# Mutating a nanobody against a Terrisporobacter DUF1540 protein

The target, a DUF1540 domain-containing protein from Terrisporobacter: MDTSLRCDATRCIHNNSNYCYAGRISIDGSLADDIDDTYCSTFKEKDYQQFTSSIYGENKLDPTTIQNIKCDAIKCSHNVNKYCTASKIKINSGNASCDMFVEK

The starting nanobody: QVQLQESGGGLVQAGGSLRLSCAASGTNLKNYYTGWYRQAPGKERELVAGIFGRYHADYADSVKSRFTISRDNAKNTVYLQMNSLKPEDTAVYYCAADGLSYSEKDYWGQGTQVTVSS

The predicted pose of the binder on its target:
């Protein structure tokens, strides 16, 4: 199992045991110059009252990997053509920001 | 000890403006989803505006284009600029800092009254 992508935003519907099962995620932050201005835009709160089986069934069997990240944080030193070159990534529990962001 | 302190509420005529402030101590608001909620008498508390970082803001439909949320990291303060106020905006406004983990505590201010007269 690839464990290089971790997520502490455990209220997200894609989170299971600090791994992401969305299959593909987007990190917003084209203006970000610090961690807290980055944001996982694939985040969805588990506690939505209007849960449907189609939404629930969109989770994948395998954990999302760093290769499956589209990252708009173009000021990050790890960002190459919106792919992430970091060896490990953590999405934090506070505001779903990428903790590995480092400004160029 | 985390504390959130709201200020800036009061009585204002319809069409007027107010700016609410929420100053935090004991934590950094930049580490949380932060926002404003309101509760009118006899109604449930509702989200008015929330912000991730400095640039990703969400608004209730009833306040879009009239209210603006912002955050000043140096002052550890979140603001709600309320323009074109309506009597329907009358409520107690609460500042909150929410974590996205079940293990994190949510923090709330004590509220500030906003009253909009016709």
């Amino acid at each position: 199992m690839d464990t290089s992508l971790r997520c502490d935003a455990t209220r997200c519907i894609h989170n299971n045991s600090n791994y992401c099962y969305a299959g593909r995620i987007s990190i917003d932050g084209s203006l970000a110059d610090d961690i807290d201005d980055t944001y996982c835009s694939t985040f969805k709160e588990k506690d939505y009252q209007q849960f449907t089986s189609s939404i629930y069934g969109e989770n994948k069997l395998d954990p999302t990997t760093i290769q499956n990240i589209k990252c708009d944080a173009i000021k990050c030193s790890h960002n190459v053509n919106k792919y992430c070159t970091a060896s490990k990534i953590k999405i934090n529990s506070g505001n779903a920001s990428c903790d590995m962001f480092v400004e160029k | 000890q985390v504390q959130l302190q709201e200020s800036g509420g009061g009585l204002v005529q319809a069409g007027g403006s107010l700016r609410l402030s929420c100053a935090a101590s004991g934590t950094n608001l930049k580490n949380y989803y932060t926002g404003w909620y309101r509760q009118a008498p006899g109604k449930e508390r509702e989200l008015v505006a929330g912000i991730f970082g400095r640039y990703h803001a969400d608004y209730a439909d009833s306040v879009k284009s009239r209210f603006t949320i912002s955050r000043d990291n140096a002052k550890n303060t979140v603001y709600l600029q309320m323009n074109s106020l309506k009597p329907e905006d009358t409520a107690v406004y609460y500042c909150a800092a929410d974590g996205l983990s079940y293990s994190e505590k949510d923090y709330w201010g004590q509220g500030t009254q906003v009253t909009v007269s016709s």

Numbering is sequential along each chain. The binder's CDR3 initially lies between the target's Ala9–Arg11 and Ser93–Ala96 loops. CDR1 meets target Asp36, Gly94 and Asn95, while CDR2 covers Leu31, Asp33, Asp37 and Tyr39.

All structures and outcomes here are computed predictions, not measurements. Each mutant is built on and compared with the incumbent, the best design so far.

## 1. E104R

Q: What does E104R do to the binder's predicted affinity?

A: It lowers it. Glu104 in CDR3 hydrogen-bonds to target Ser93. With the charge reversed, the model cannot place the binder reliably, so the cause is unclear.

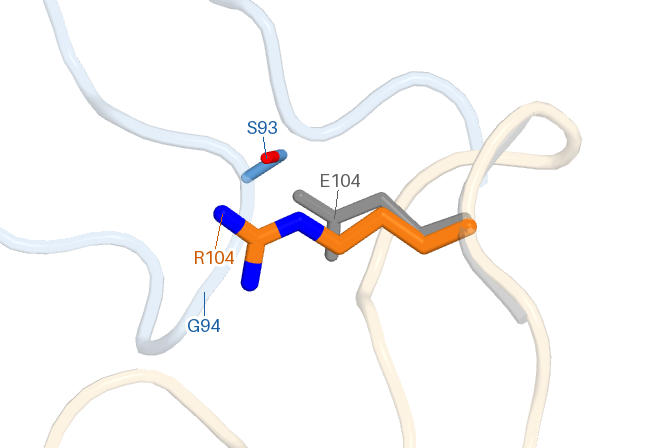
E104R near target Ser93 and Gly94, with the old side chain gray, the new one orange and target residues blue. Dashes in these pictures mark polar contacts in a single prediction; the text follows the consensus of the predictions, so the two can differ.

## 2. Y33R

Q: Which way is Y33R predicted to shift affinity?

A: Upward, and this mutant becomes the incumbent. In CDR1, Arg33 keeps tyrosine's backbone hydrogen bond with target Gly94, adding another to Asn95 and a salt bridge with Glu45. The charge pairing probably outweighs its closeness to the target's positive Arg11.

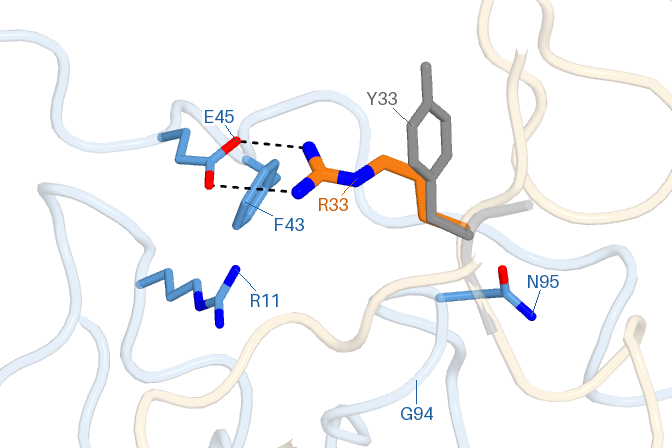
Y33R with target Arg11, Glu45, Gly94 and Asn95.

## 3. Y32F, R33K, Y55F, L100N

Q: Would a mutant with Y32F, R33K, Y55F and L100N be preferred over the incumbent?

A: No, the incumbent is predicted to bind far better. The mutations shorten Arg33's reach toward target Glu45, strip hydroxyls from two tyrosines and put a polar group where Leu100 meets target Ala9 and Phe43. No dependable complex emerges, and blame cannot be divided.

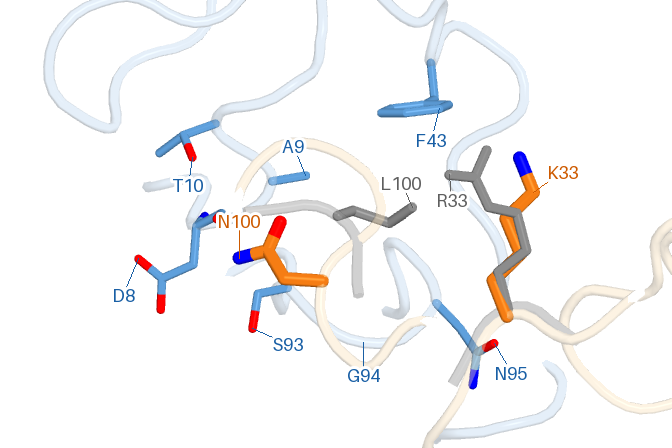
L100N and R33K overlaid on the earlier pose, near target Ala9, Phe43 and Gly94.

## 4. R33Q, F52L, S101R, Y102E

Q: What is your verdict on R33Q, F52L, S101R and Y102E: help, hindrance or neither?

A: A large predicted hindrance, leaving the pose uncertain. The binder gives up the charge facing target Glu45 and the rings against Tyr39 and Thr10, and gains a positive charge near Arg11. Any of these could contribute.

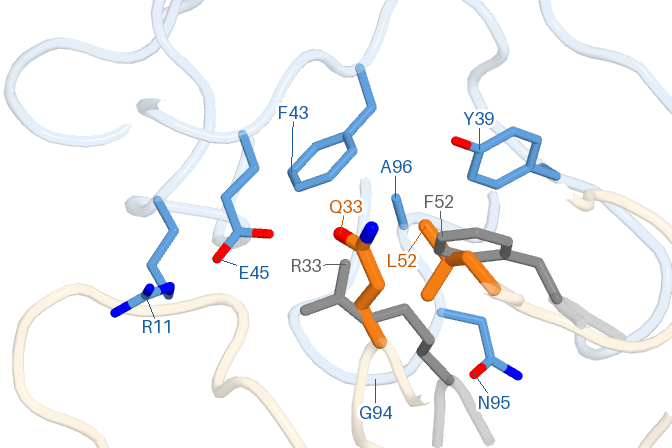
R33Q and F52L with target Tyr39, Phe43 and Glu45.

## 5. L100A

Q: What does L100A do to predicted affinity?

A: It lowers it sharply. Leu100 in CDR3 nestles among target Ala9, Phe43 and Ser93–Ala96. Alanine may leave too little contact to anchor this version of the loop, though the mutant's placement is unreliable.

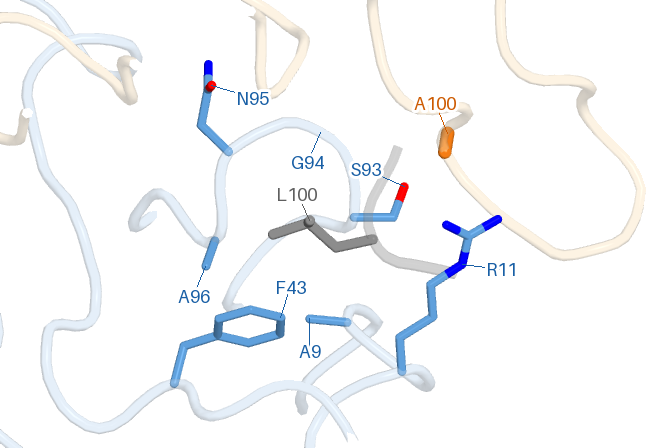
L100A overlaid on the earlier pose, among target Ala9, Phe43 and Ala96.

## 6. Y32D, R54E, G99S, S101H

Q: Where do Y32D, R54E, G99S and S101H send affinity?

A: Steeply downward, the model predicts, without settling on a pose. Arg54 in CDR2 forms salt bridges with target Asp33 and Asp37, which should repel glutamate. That is a plausible cause, but the other mutations, near target Arg11 and Gly94, may share it.

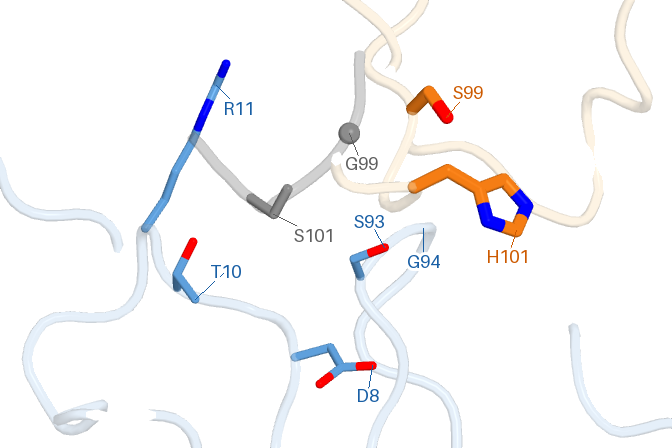
S101H and G99S overlaid on the earlier pose, near target Thr10, Arg11 and Ser93.

## 7. D98R

Q: Would the D98R mutant be preferred over the incumbent?

A: No, the incumbent is expected to bind better. Asp98 in CDR3 only grazes target Gly94, whereas arginine reaches Glu45 and approaches Arg11. Binder Ser101 gains a hydrogen bond to target Thr10, but binder Phe52 loses contact with Asn95. Here, that loss and charge repulsion may outweigh the gains.

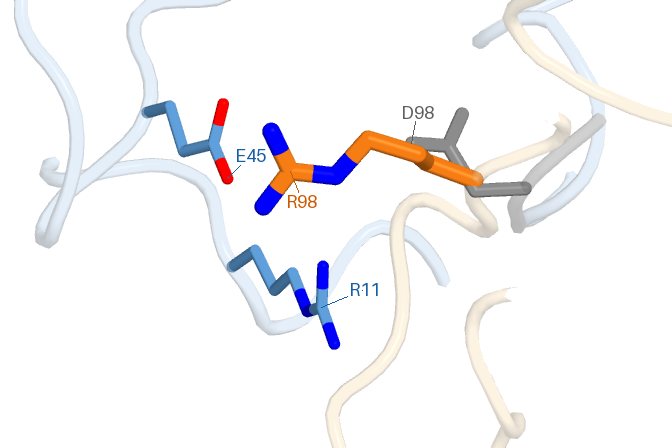
D98R with target Arg11 and Glu45.

## 8. G53P

Q: Is G53P a help, a hindrance or neither?

A: A major predicted hindrance. Gly53 in CDR2 brushes target Asp36, Asp37 and Asn95. Proline forbids many backbone angles open to glycine and may distort the loop, though no trustworthy pose shows this.

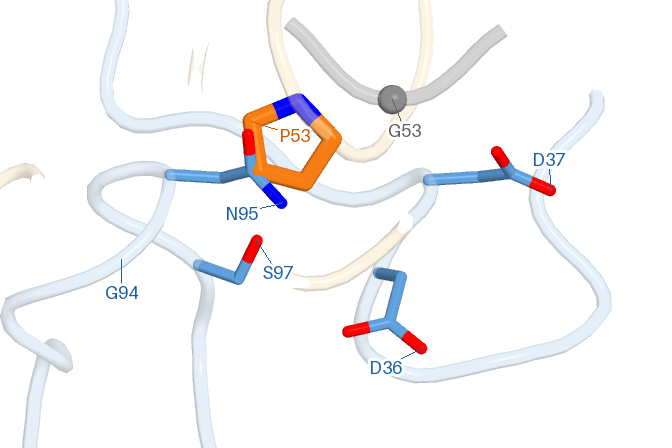
G53P overlaid on the earlier pose, near target Asp36, Asp37 and Asn95.

## 9. G99N, E104R

Q: What do G99N and E104R do to predicted affinity?

A: They raise it, and both carry forward. Asn99 makes a backbone hydrogen bond to target Arg11, which glycine only skimmed. Arg104 lacks glutamate's bond to target Ser93 and sits near Arg11, while the binder's framework Arg71 gains a salt bridge with Asp36. E104R alone hurt the starting design, so its effect apparently depends on context.

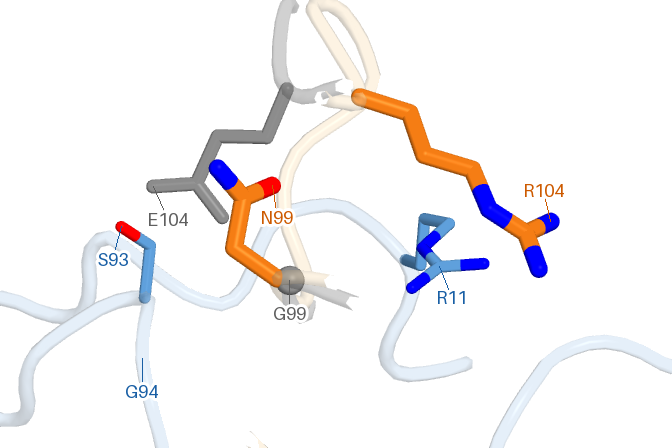
G99N and E104R with target Arg11, Ser93 and Gly94.

## 10. N99P

Q: In which direction does N99P move affinity?

A: Likely upward, giving a new incumbent. Pro99 keeps the backbone hydrogen bond to target Arg11, and binder Arg104 gains a bond to Ser93. Proline may stiffen CDR3 in a shape that suits the site.

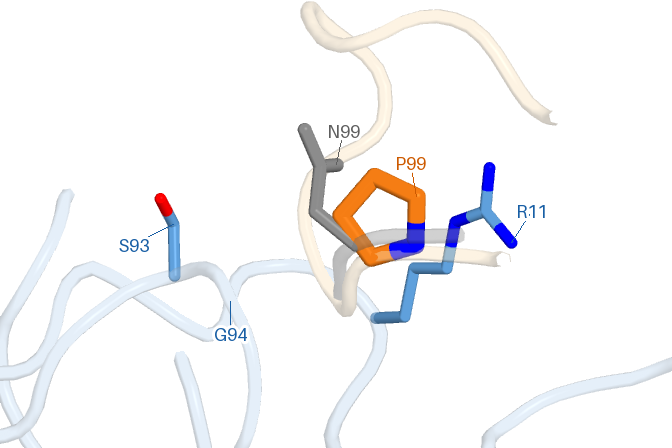
N99P with target Arg11, Ser93 and Gly94.

## 11. L100A

Q: Would L100A be preferred on this incumbent?

A: No, the incumbent is predicted to bind much better. Alanine still touches target Ala9 and Phe43 and adds a backbone bond with Gly94, but loses leucine's close fit against Gly94–Ala96. New contacts from binder Ser101 and Arg104 to target Ser93 apparently cannot compensate.

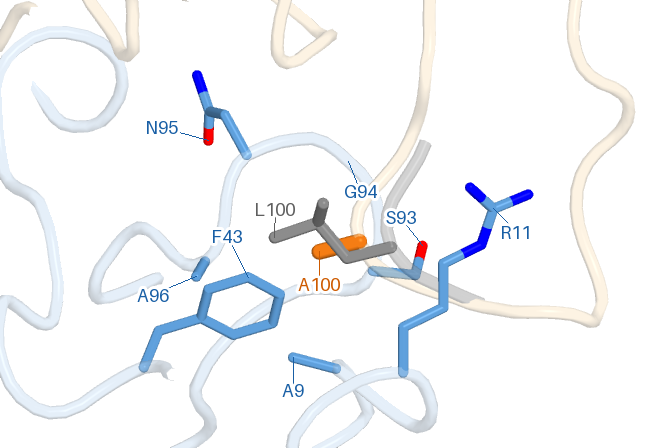
L100A among target Ala9, Phe43, Gly94 and Ala96.

## 12. K30R

Q: What is the verdict on K30R?

A: A predicted hindrance. Either residue at this CDR1 position rests against target Asp36 and makes a backbone hydrogen bond to Asn95. The contacts do not explain the drop.

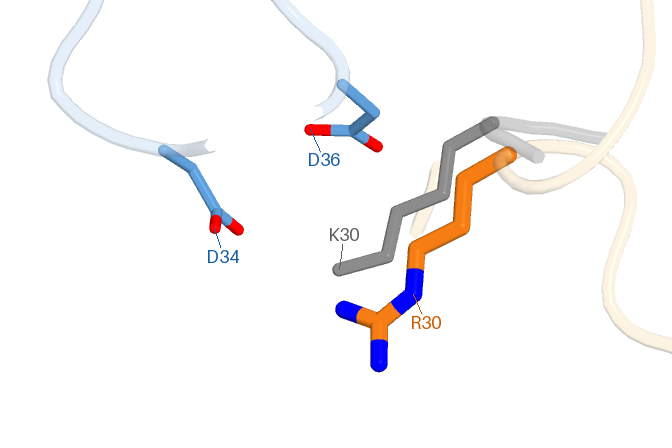
K30R with target Asp34 and Asp36.

## 13. F52H, D98R, L100A, Y102R

Q: What do F52H, D98R, L100A and Y102R do to predicted affinity?

A: They raise it, and all carry forward. His52 keeps contact with target Tyr39 but not Asn95, and Arg98 pairs with Glu45. Ala100 touches target Ala9, Phe43 and Ala96, while Arg102 leaves Lys46 and adds a bond to Thr10's backbone.

Binder Arg33 trades its bond with target Gly94 for contact with Phe43 and Asn95, and binder His56 bonds to Asp28. D98R and L100A each hurt alone earlier, so the gain probably depends on the combination.

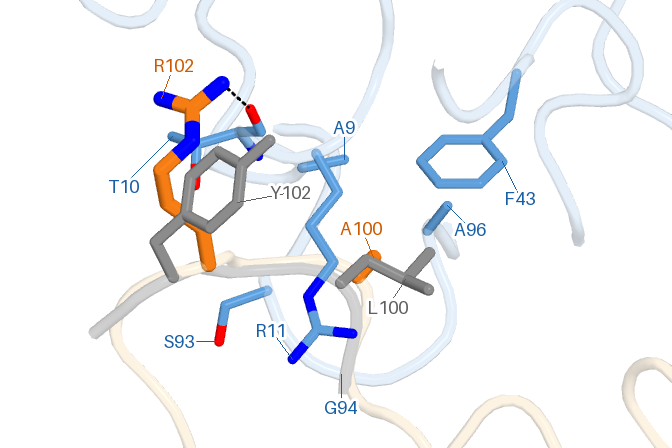
L100A and Y102R with target Ala9, Thr10, Arg11 and Phe43.

## 14. Y32R, P99H, S101D, D106E

Q: Which way do Y32R, P99H, S101D and D106E push affinity?

A: Far downward, by prediction. His99 and Asp101 lose their predecessors' backbone bonds to target Arg11, though Glu106 retains the salt bridge to it. Position 32 stays peripheral, and binder Trp108 gains contact with target Tyr48. A looser CDR3 grip may be responsible, but no mutation is isolated.

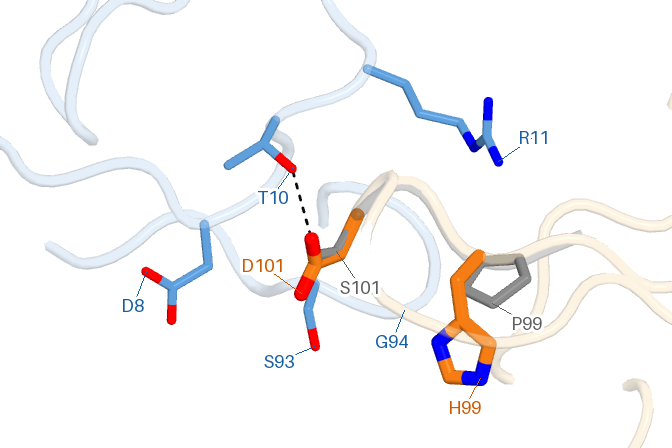
S101D and P99H with target Thr10, Arg11 and Ser93.

## 15. A100I

Q: Would the A100I mutant be preferred over the incumbent?

A: No, the incumbent is modelled to bind far better. Isoleucine touches more of the target but loses the backbone bonds with Ser93 and Gly94. Binder Lys30 and Arg33 also lose contact with target Asp36 and Asn95, respectively. Branching next to the backbone may hold the loop away from the target.

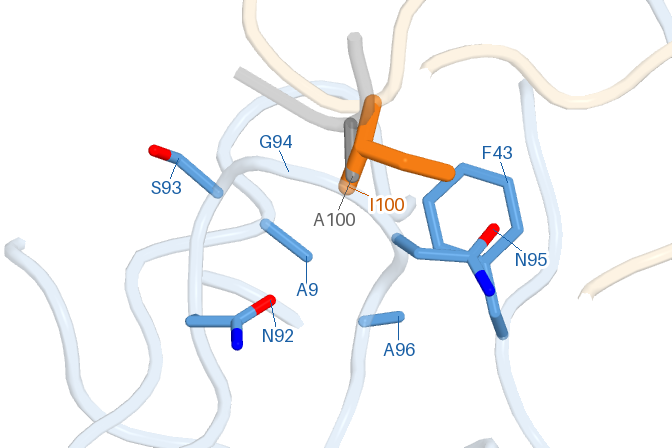
A100I among target Ala9, Phe43, Ser93 and Gly94.

## 16. D106W

Q: Does D106W help, hinder or do neither?

A: It is predicted to hinder greatly, with the binder's placement left in doubt. Asp106 in CDR3 forms a salt bridge with target Arg11. Bulky, neutral tryptophan cannot, which probably explains the loss.

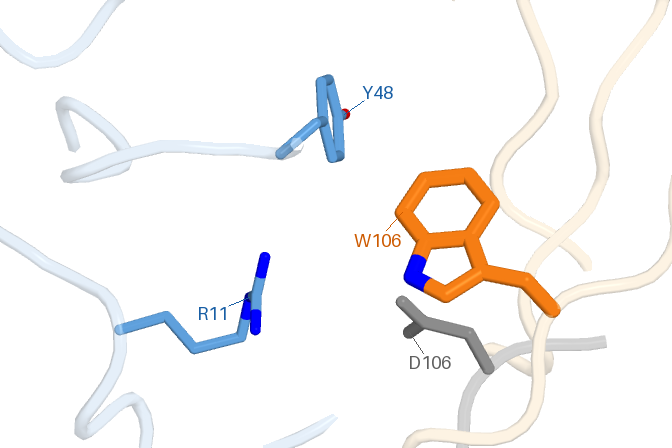
D106W with target Arg11 and Tyr48.

## 17. P99S

Q: What does P99S do to predicted affinity?

A: It lowers it. Ser99 keeps the backbone bond to target Arg11, but binder Ser101 and Arg104 lose theirs. This fits the idea that proline organizes the surrounding loop.

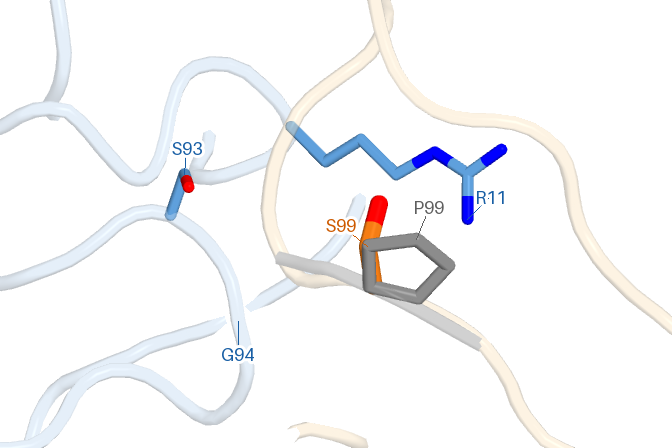
P99S with target Arg11, Ser93 and Gly94.

## 18. Y55G

Q: Which way is Y55G expected to shift affinity?

A: Sharply downward, and no reliable complex is found. Tyr55 in CDR2 lies against target Leu31 and Asp37. Glycine removes that surface and may also slacken the loop.

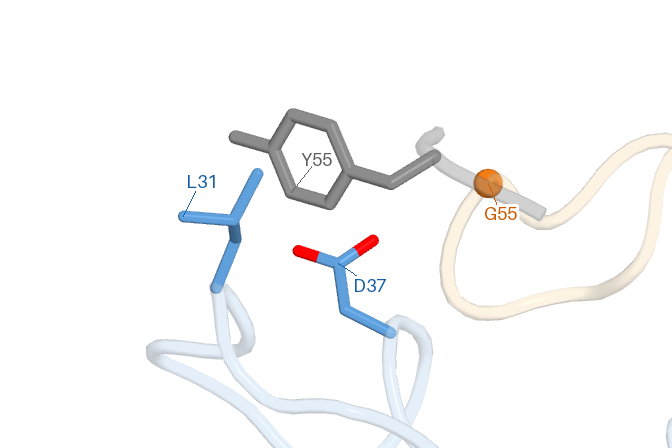
Y55G overlaid on the earlier pose, beside target Leu31 and Asp37.

## 19. N31R, H52R, P99D, R102Y

Q: Would a mutant with N31R, H52R, P99D and R102Y be preferred over the incumbent?

A: No, the incumbent is predicted to bind much better. Positions 31, 52 and 99 keep similar contacts, but Tyr102 lacks arginine's extra bond to target Thr10. Binder His56 loses its bond to target Asp28, and binder Ala100 parts from Ala96. These losses and the missing proline may all contribute.

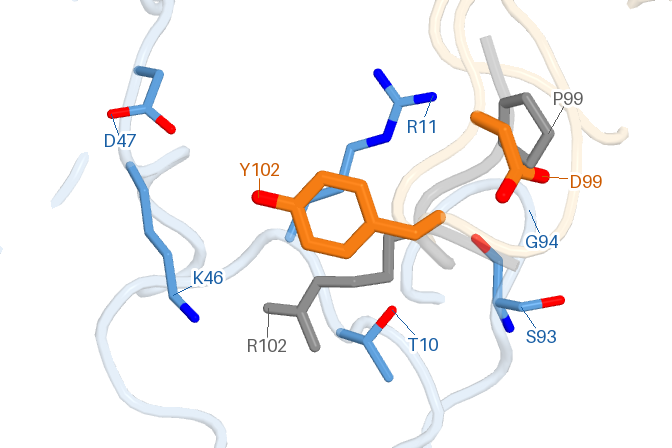
R102Y and P99D with target Thr10, Arg11 and Ser93.

## What the target wants

Mutant 13 is the overall best, predicted to bind far better than the start: QVQLQESGGGLVQAGGSLRLSCAASGTNLKNYRTGWYRQAPGKERELVAGIHGRYHADYADSVKSRFTISRDNAKNTVYLQMNSLKPEDTAVYYCAARPASRSRKDYWGQGTQVTVSS

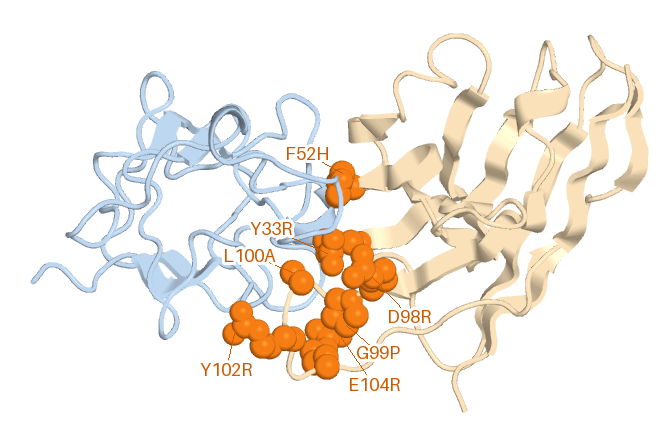
The final complex, with the target pale blue, the binder pale orange and side chains that differ from the start as orange spheres.

The predictions favor a CDR3 whose backbone hydrogen-bonds to the target's Thr10–Arg11 and Ser93–Gly94 segments, with rigid proline at binder position 99 and an acid at 106 facing Arg11. Position 100 suits a hydrophobic residue matched to its setting: leucine in earlier designs, alanine alongside His52, Arg98 and Arg102.

Around this core, they favor positive side chains facing target acids: Arg33 at Glu45, Lys30 at Asp36, and Arg54 at Asp33 and Asp37. Rings at binder positions 52 and 55 cover target Tyr39 and Leu31.

They argue against proline at 53, glycine at 55, isoleucine at 100, tryptophan at 106 and arginine at 30. Arginines at 98 and 104, both near target Arg11, are favored only in combination with other mutations.